# Designing a minibinder for a helix-turn-helix protein

A site that mixes oily and charged side chains poses two problems at once. A binder must cover the oily ones without crowding them, and it must do so without stranding a charge away from water. Our target, a helix-turn-helix protein, offers such a surface, and our binder is a helical miniprotein of 89 residues.

Target sequence: MLNDQSSSIKPMKKKTKTKKDYTKLKQQFGAHLQKIRQDKGLSLREVAQNCDLDDSNISKMEHGRFNVQISTIYELAKGLNLHPADLLKYDFE

Starting binder: DEEADERRDAARRRAFRQLFDILLDQLDDLLEAAADSGDEESRRKARRLQKALDEFVRFMEEFDQGKIDDDEAQAILAKLVSKVIRVIA

Predicted starting complex, target first:
Amino acid sequence: MLNDQSSSIKPMKKKTKTKKDYTKLKQQFGAHLQKIRQDKGLSLREVAQNCDLDDSNISKMEHGRFNVQISTIYELAKGLNLHPADLLKYDFE
Amino acid sequence: DEEADERRDAARRRAFRQLFDILLDQLDDLLEAAADSGDEESRRKARRLQKALDEFVRFMEEFDQGKIDDDEAQAILAKLVSKVIRVIA
């Protein structure tokens, strides 16, 4: 059994991409998310009650510490009673 | 002030592009997972995801060419996200 074939270390086209730092984008999204929630007067638990995210994960997103996925955008919109497009309407600077 | 507006527009478009790259990467991963499954339902799902991917790539090309303004970009993005959610749900 050979170990030099450790699952084809060249997994896909992703190896050809430079890993990008999205920290600023995540922080900007998080600030936008928090502002929406606070403007609606909702606690983290109240948002979590209306979607399949827990309050810890929502808190991490608000602080730029969680990767935003397509399913997460949908759940956040549901928890905030918004259309998904409204979550993406913010200044990116 | 024209130069300041151009800098804000450029920064906003770079941020849109970064978001598109993230979502494109996730869509590509979903397509690969569906294509690898091998059953008929997964193949149908993979075809629907491939169509969404092709549409998104053309959108990104048009966005890079300046043919799509920010309001259109947000609307198209919301539509694409909704389509993908319907396929994977």

All structures and binding changes here are computational predictions, not measurements. Each variant is built on and compared with the template, the best design so far. Mutations always belong to the binder, as do residues not marked as the target's.

## 1. A11S + Q18F

Problem: Does A11S + Q18F, in helix 1, improve predicted binding, or is it a liability?

Solution: It's a liability. The starting design has no reliable bound arrangement, and adding a hydroxyl and an aromatic ring does not supply one. We keep the start as template.

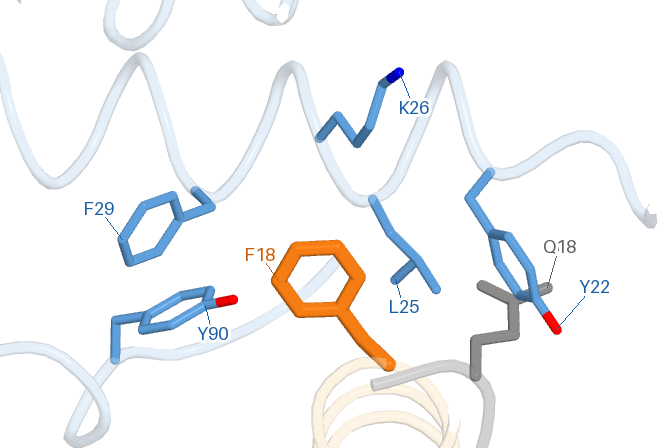
Q18F with target Y22, L25, K26, F29 and Y90; close-ups show old side chains in gray, new ones in orange and target residues in blue. The close-ups each come from a single predicted structure, whose polar contacts are dashed; the discussion ignores those that don't recur across predictions.

## 2. A15I + L19I

Problem: What happens to predicted binding in the A15I + L19I variant?

Solution: It likely goes down. Isoleucine branches close to the backbone and may suit helix 1 less well than alanine or leucine, but neither design docks convincingly enough to tell.

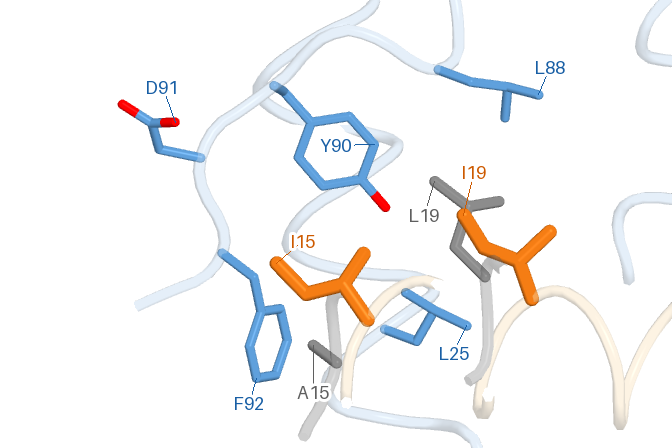
A15I + L19I with target L25, L88, Y90, D91 and F92.

## 3. A11L + F16Y

Problem: Is modelled binding impaired by A11L + F16Y?

Solution: Yes, impaired. Helix 1 gains oily bulk and a ring hydroxyl, yet its placement stays uncertain, so there are no contacts to interpret.

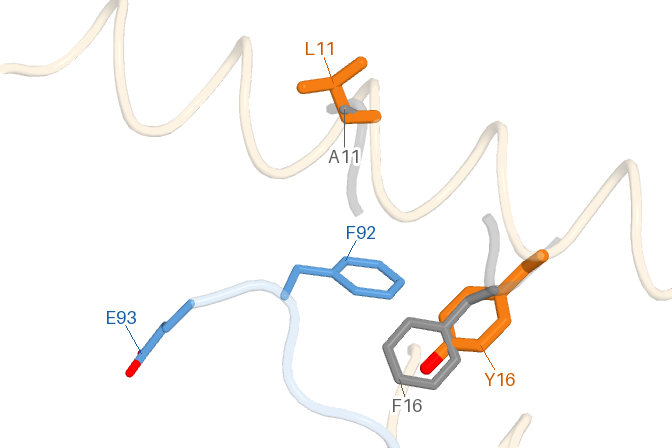
F16Y + A11L with target F92 and E93.

## 4. F16M + Q18F + Q74D + I85L

Problem: Does F16M + Q18F + Q74D + I85L cost us anything in predicted binding?

Solution: Yes, some is lost. The mutations span helices 1 and 3, and without a trustworthy complex we cannot assign blame.

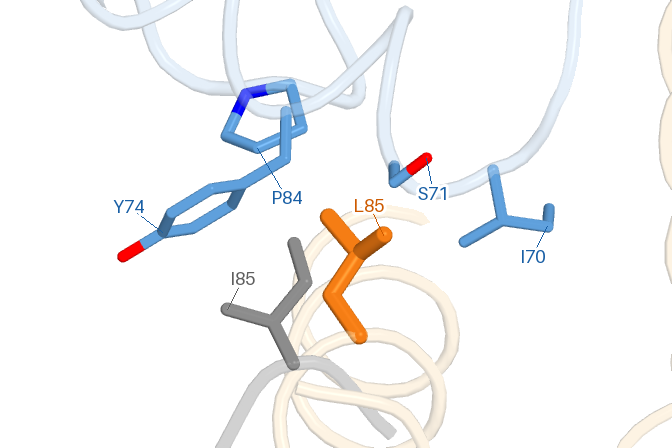
I85L with target I70, S71, Y74 and P84.

## 5. L19V + E32Q

Problem: Weaker or stronger: the binder with L19V + E32Q?

Solution: Weaker, by prediction. Shortening one side chain and neutralizing another in helix 1 leaves the docking unresolved. The start remains our template.

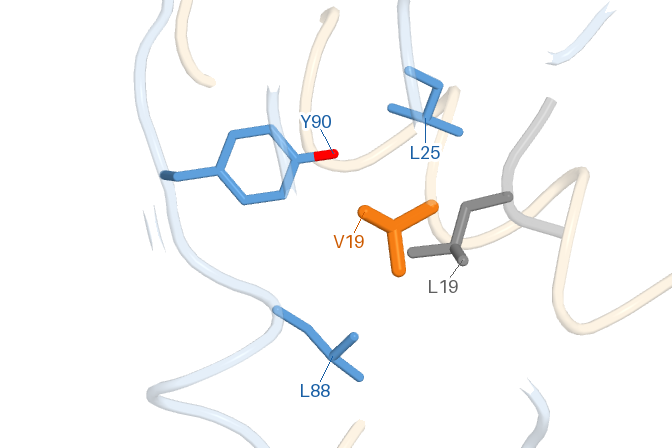
L19V with target L25, L88 and Y90.

## 6. A15R + Q26D + A89T

Problem: Does A15R + Q26D + A89T help predicted binding, or hurt it?

Solution: It helps greatly, and a well-defined complex appears. In helix 1, R15 lies against target K24, Q28 and F92 and hydrogen-bonds to that glutamine, despite the lysine's like charge. D26 touches target Q69 and hydrogen-bonds to the backbone of target I70. At the chain's end, T89 rests on target Y74.

Hydrogen bonds are directional, so they may help fix the binder's orientation, though the three mutations share the credit. This becomes the template.

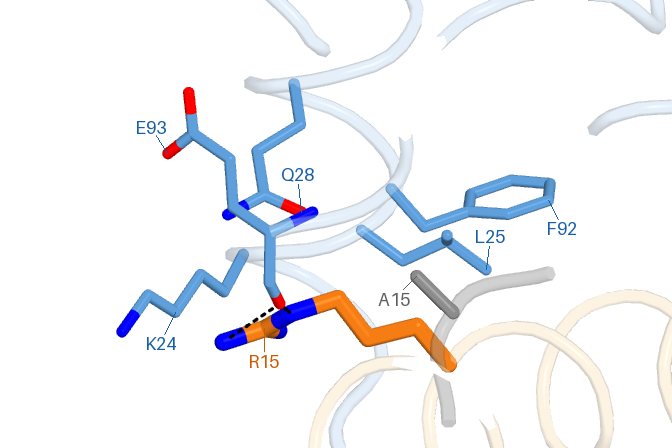
A15R with target K24, L25, Q28, F92 and E93.

## 7. R47K + S82N

Problem: What happens to predicted binding with R47K + S82N?

Solution: It likely stays put. Position 47, in helix 2, keeps its charge and stays off the target. N82, in helix 3, only grazes target P84, which the serine did not steadily reach. We keep the template.

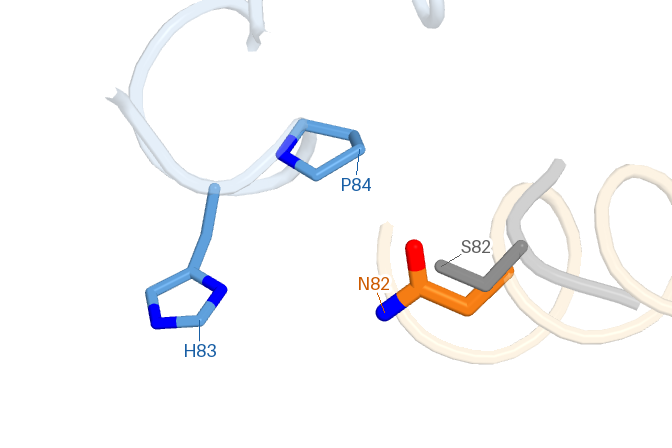
S82N with target H83 and P84.

## 8. L19A + Q74G

Problem: Is computed binding impaired by L19A + Q74G?

Solution: Yes, severely, and the defined complex is gone. L19 had nestled against target L25 and F92, while Q74 touched target K89 and hydrogen-bonded to the backbone of target L88. Alanine and glycine probably cannot replace these contacts, and glycine may also loosen helix 3. The template stands.

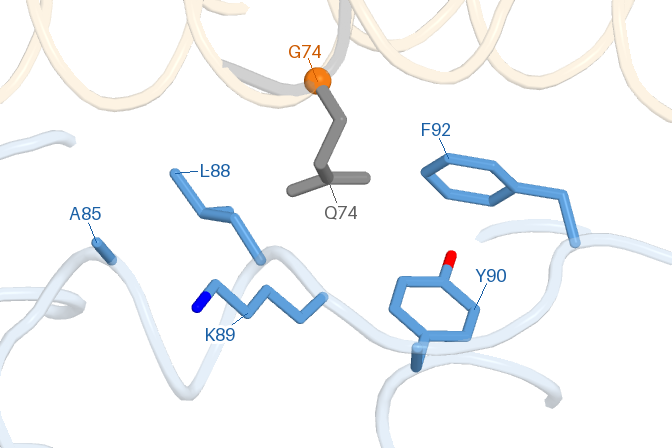
Q74G, with the variant laid onto the earlier design's pose, beside target A85, L88, K89, Y90 and F92.

## 9. Q18L + L24W

Problem: Does Q18L + L24W cost us any predicted binding?

Solution: Yes, binding is lost. In helix 1, L18 meets target Y22 just as glutamine did, but W24 trades leucine's contact with target M12 for target K14. D28 also leaves target M12, and I88 leaves target S71. The bulky ring may shift the fit; we discard the pair.

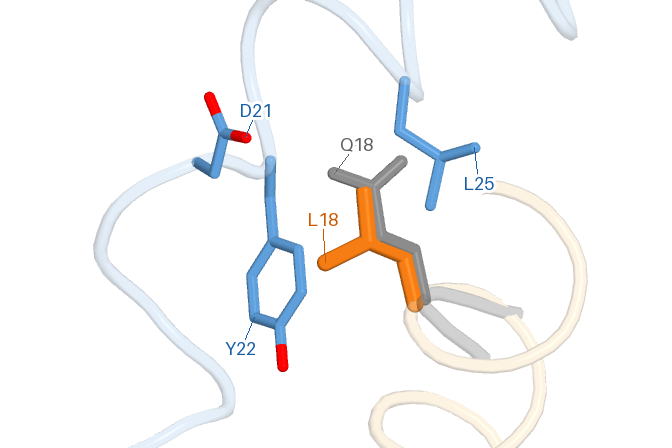
Q18L, with the old binder laid onto the new pose, beside target D21, Y22 and L25.

## 10. R8K + M60A

Problem: Weaker or stronger: the binder with R8K + M60A?

Solution: Stronger, as modelled. K8, in helix 1, brushes the oppositely charged target E93, where arginine had no lasting contact. Position 60, in helix 2, stays off the interface.

Elsewhere, L23 reaches target I73 and Q74 hydrogen-bonds to the backbone of target Y90, while D28 and L53 leave target M12. The gain may reflect this resettling. Both mutations enter the template.

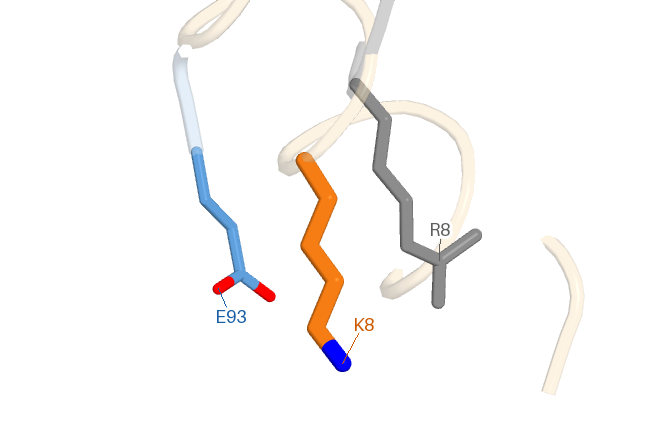
R8K with target E93.

## 11. L23W + Q74E + I85V

Problem: Does L23W + Q74E + I85V improve predicted binding, or is it a liability?

Solution: It's a serious liability. In helix 1, W23 extends leucine's contact with target I73 to target I70 and L88 and hydrogen-bonds to the backbone of target V68, but I22 loses that valine.

In helix 3, E74 touches target K89 but lacks glutamine's hydrogen-bond donor, and the bond to target Y90 disappears. The shorter V85 keeps target Y74 and gains target S71, but gives up target I70 and P84. These losses may outweigh the ring's new contacts. We keep the template.

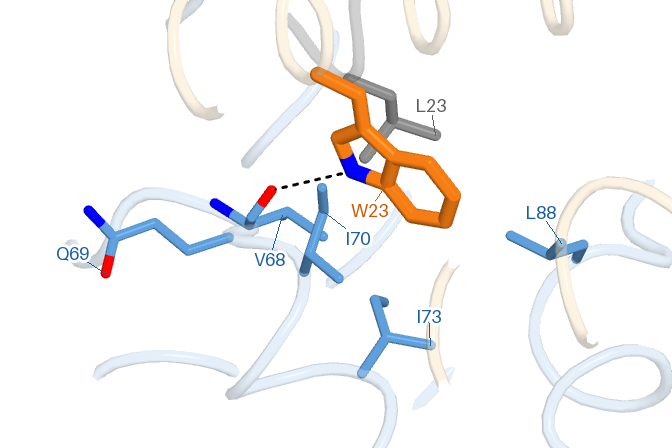
L23W with target V68, Q69, I70, I73 and L88.

## 12. L24Y + E61K

Problem: What happens to predicted binding in the L24Y + E61K variant?

Solution: It likely goes up. L24 no longer had a steady partner, whereas Y24 skims target P11, M12 and K13. Position 61 reverses its charge in helix 2 without touching the target. Such light contacts do not fully explain the gain, but we carry both mutations forward.

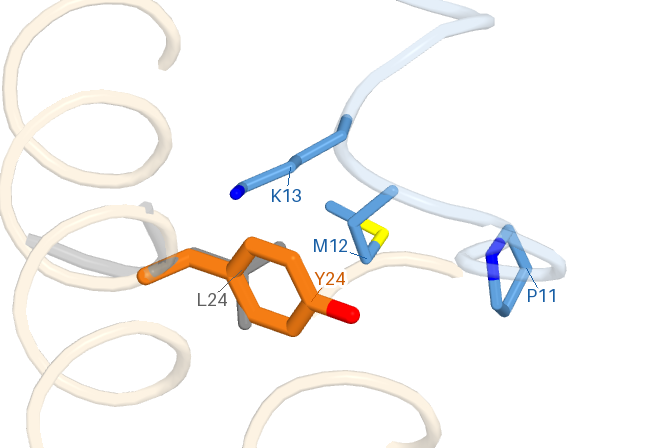
L24Y, with the old binder laid onto the new pose, beside target P11, M12 and K13.

## 13. R15M + D64W

Problem: Is modelled binding impaired by R15M + D64W?

Solution: Yes, badly. M15 keeps target K24 and F92, adds target L25 and removes the pairing of like charges, but it loses arginine's hydrogen bond to target Q28. L19 also slips off target F92, and L23 off target I73.

Position 64, in helix 2, touches the target in neither form, so arginine's polar tip is the likelier thing missed, though the pair is not separated. The template stands.

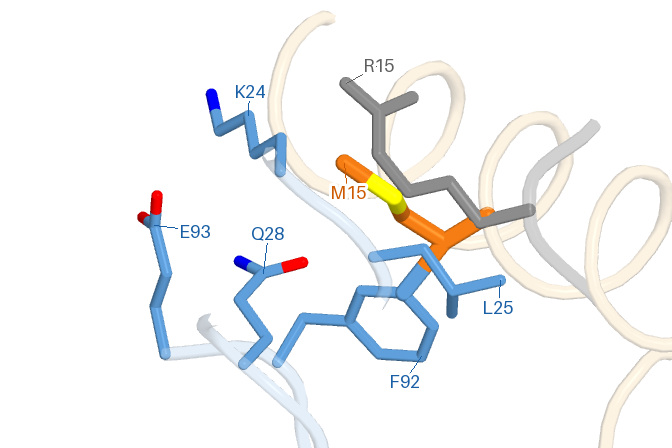
R15M with target K24, L25, Q28, F92 and E93.

## 14. A11R + D70F

Problem: Does A11R + D70F cost us anything in predicted binding?

Solution: No, it gains binding. A11 had grazed target F92; the longer R11 just reaches the acidic target E93. In helix 3, F70 replaces an uninvolved aspartate and settles against target F92. R15 also moves away from the charge of target K24. Ring against ring and base near acid are both plausible contributors. This is the new template.

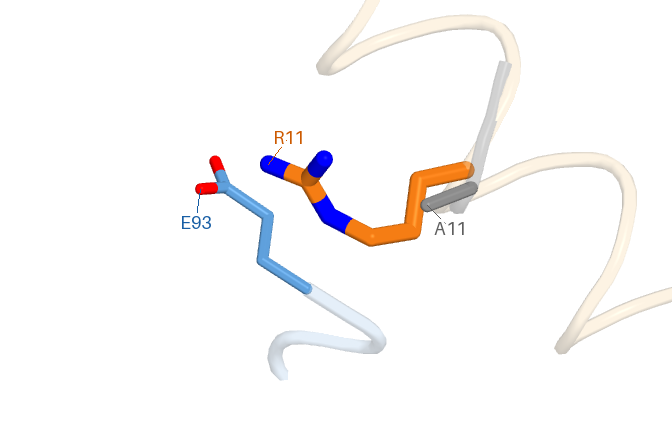
A11R, with the old binder laid onto the new pose, beside target E93.

## 15. R17I + L23F

Problem: Weaker or stronger: the binder with R17I + L23F?

Solution: Much weaker, by prediction. Position 17, in helix 1, stays off the target. F23 adds target V68, I70 and L88 to leucine's contact with target I73. K8 gains a salt bridge to target E93, but R15 loses a hydrogen bond to that residue's backbone.

Both rings tried at 23 touch more yet accompany large losses. They may overfill the space, although neither is tested alone. We retain the template.

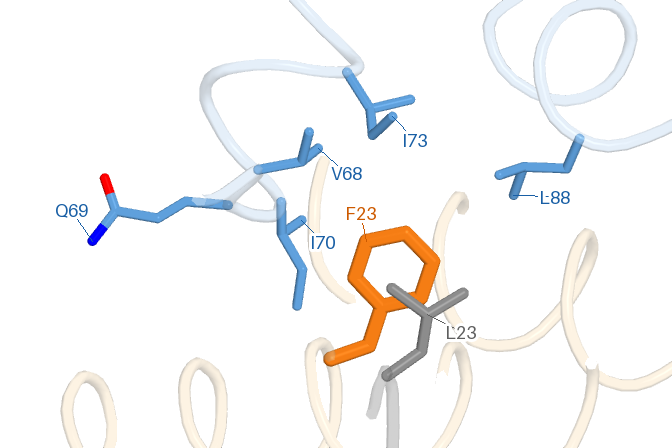
L23F with target V68, Q69, I70, I73 and L88.

## 16. L19F + Q74K

Problem: Does L19F + Q74K improve predicted binding, or is it a liability?

Solution: Neither; it's neutral. F19 keeps target L25 and F92 and also reaches target F29, V68, I73 and L88. K74 preserves the backbone bond to target Y90 but swaps target K89 for F92. L77 replaces V81 against target L88. A benefit from the ring could be offset by the lysine, but the contacts cannot settle this. The template is unchanged.

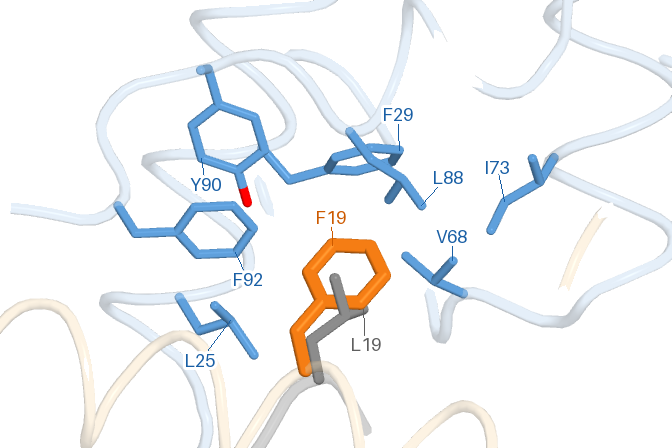
L19F with target L25, F29, V68, I73, L88, Y90 and F92.

## 17. F16L + L19F + Q50K + S82V

Problem: What happens to predicted binding with F16L + L19F + Q50K + S82V?

Solution: It likely goes up. F19 spreads beyond leucine's contacts to target F29, V68, L88 and Y90, this time with Q74 retained. The smaller L16 still touches target F92 and may leave the neighboring ring more room.

Where serine grazed target P84, V82 lies against target H83 and A85, and V81 gains target I73. Position 50, in helix 2, stays clear. Fuller nonpolar packing plausibly explains the gain, and all four mutations enter the template.

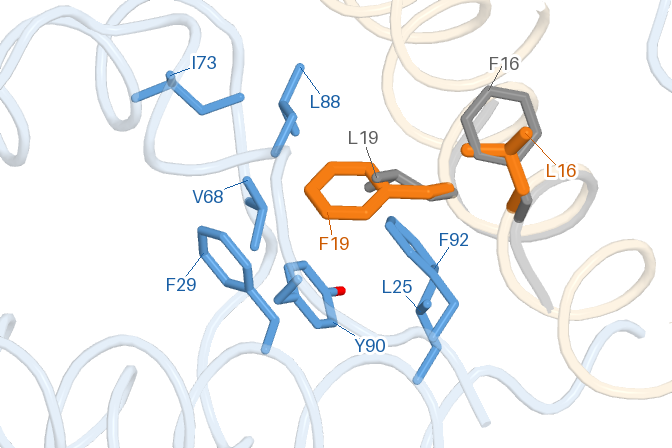
L19F + F16L with target L25, F29, V68, I73, L88, Y90 and F92.

## 18. R11F + F19V + Y24K + T89I

Problem: Is computed binding impaired by R11F + F19V + Y24K + T89I?

Solution: Yes, sharply. F11 gives up the salt bridge that R11 makes to target E93 in the template, and merely brushes target Q28 and F92. R12 leaves target E93 too. V19 reaches only target L25 and F92, and K24 loses tyrosine's contact with target P11. I89 meets target Y74 as threonine did. Lost packing and lost charge pairing probably both matter. We keep the template.

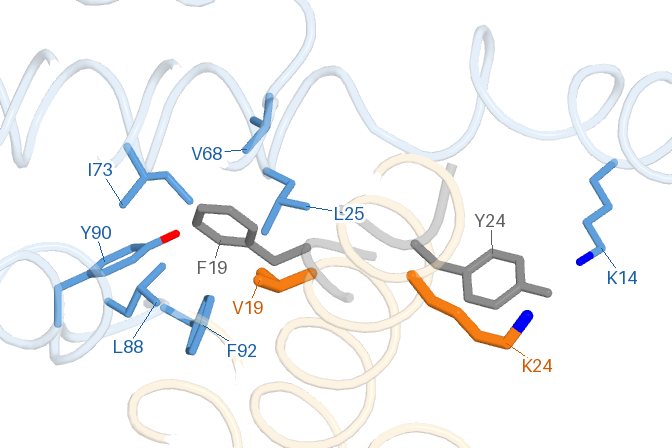
F19V + Y24K with target K14, L25, V68, I73, L88, Y90 and F92.

## What this target wants

Variant 17 is the best design, with a confidently modelled interface and far better predicted binding than the start.

Final binder: DEEADERKDARRRRRLRQFFDILYDDLDDLLEAAADSGDEESRRKARRLKKALDEFVRFAKEFDQGKIDFDEAQAILAKLVVKVIRVIT

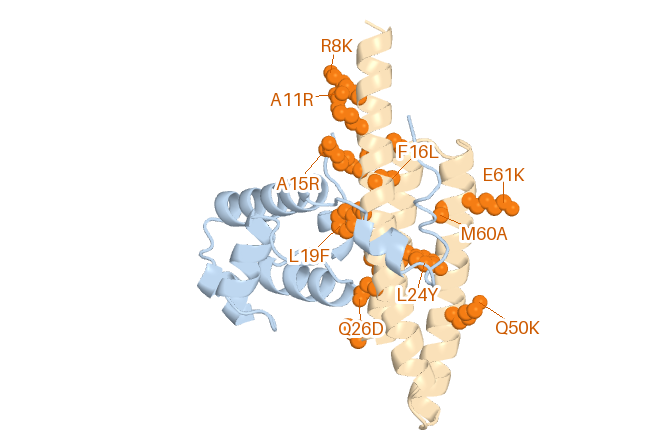
The whole final complex, with the target in pale blue, the binder in pale orange and side chains that differ from the start as orange spheres.

Helices 1 and 3 carry the interface. Since mutations came in groups, the preferences at single positions are inferences.

The predictions favor a large nonpolar side chain at 19, where phenylalanine, in the right company, fills the patch formed by target L25, F29, V68, L88, Y90 and F92. L16 and F70 help cover target F92, and a modest leucine at 23 meets target I70 and I73. Along helix 3, the compact A78, V81, V82, V84, I85 and I88 extend the packing, while Y24 and T89 touch target P11 and Y74 respectively.

Around this core, the predictions favor basic residues at 8, 11 and 12 near target E93, and arginine at 15. They also favor side chains that hydrogen-bond to the target's backbone: D26 to target I70, and Q74 to target L88 and Y90.

They disfavor variants that shrink position 19, put a ring at 23, replace R15 with methionine, or place glycine or an acid at 74. Additional contacts alone do not ensure better predicted binding.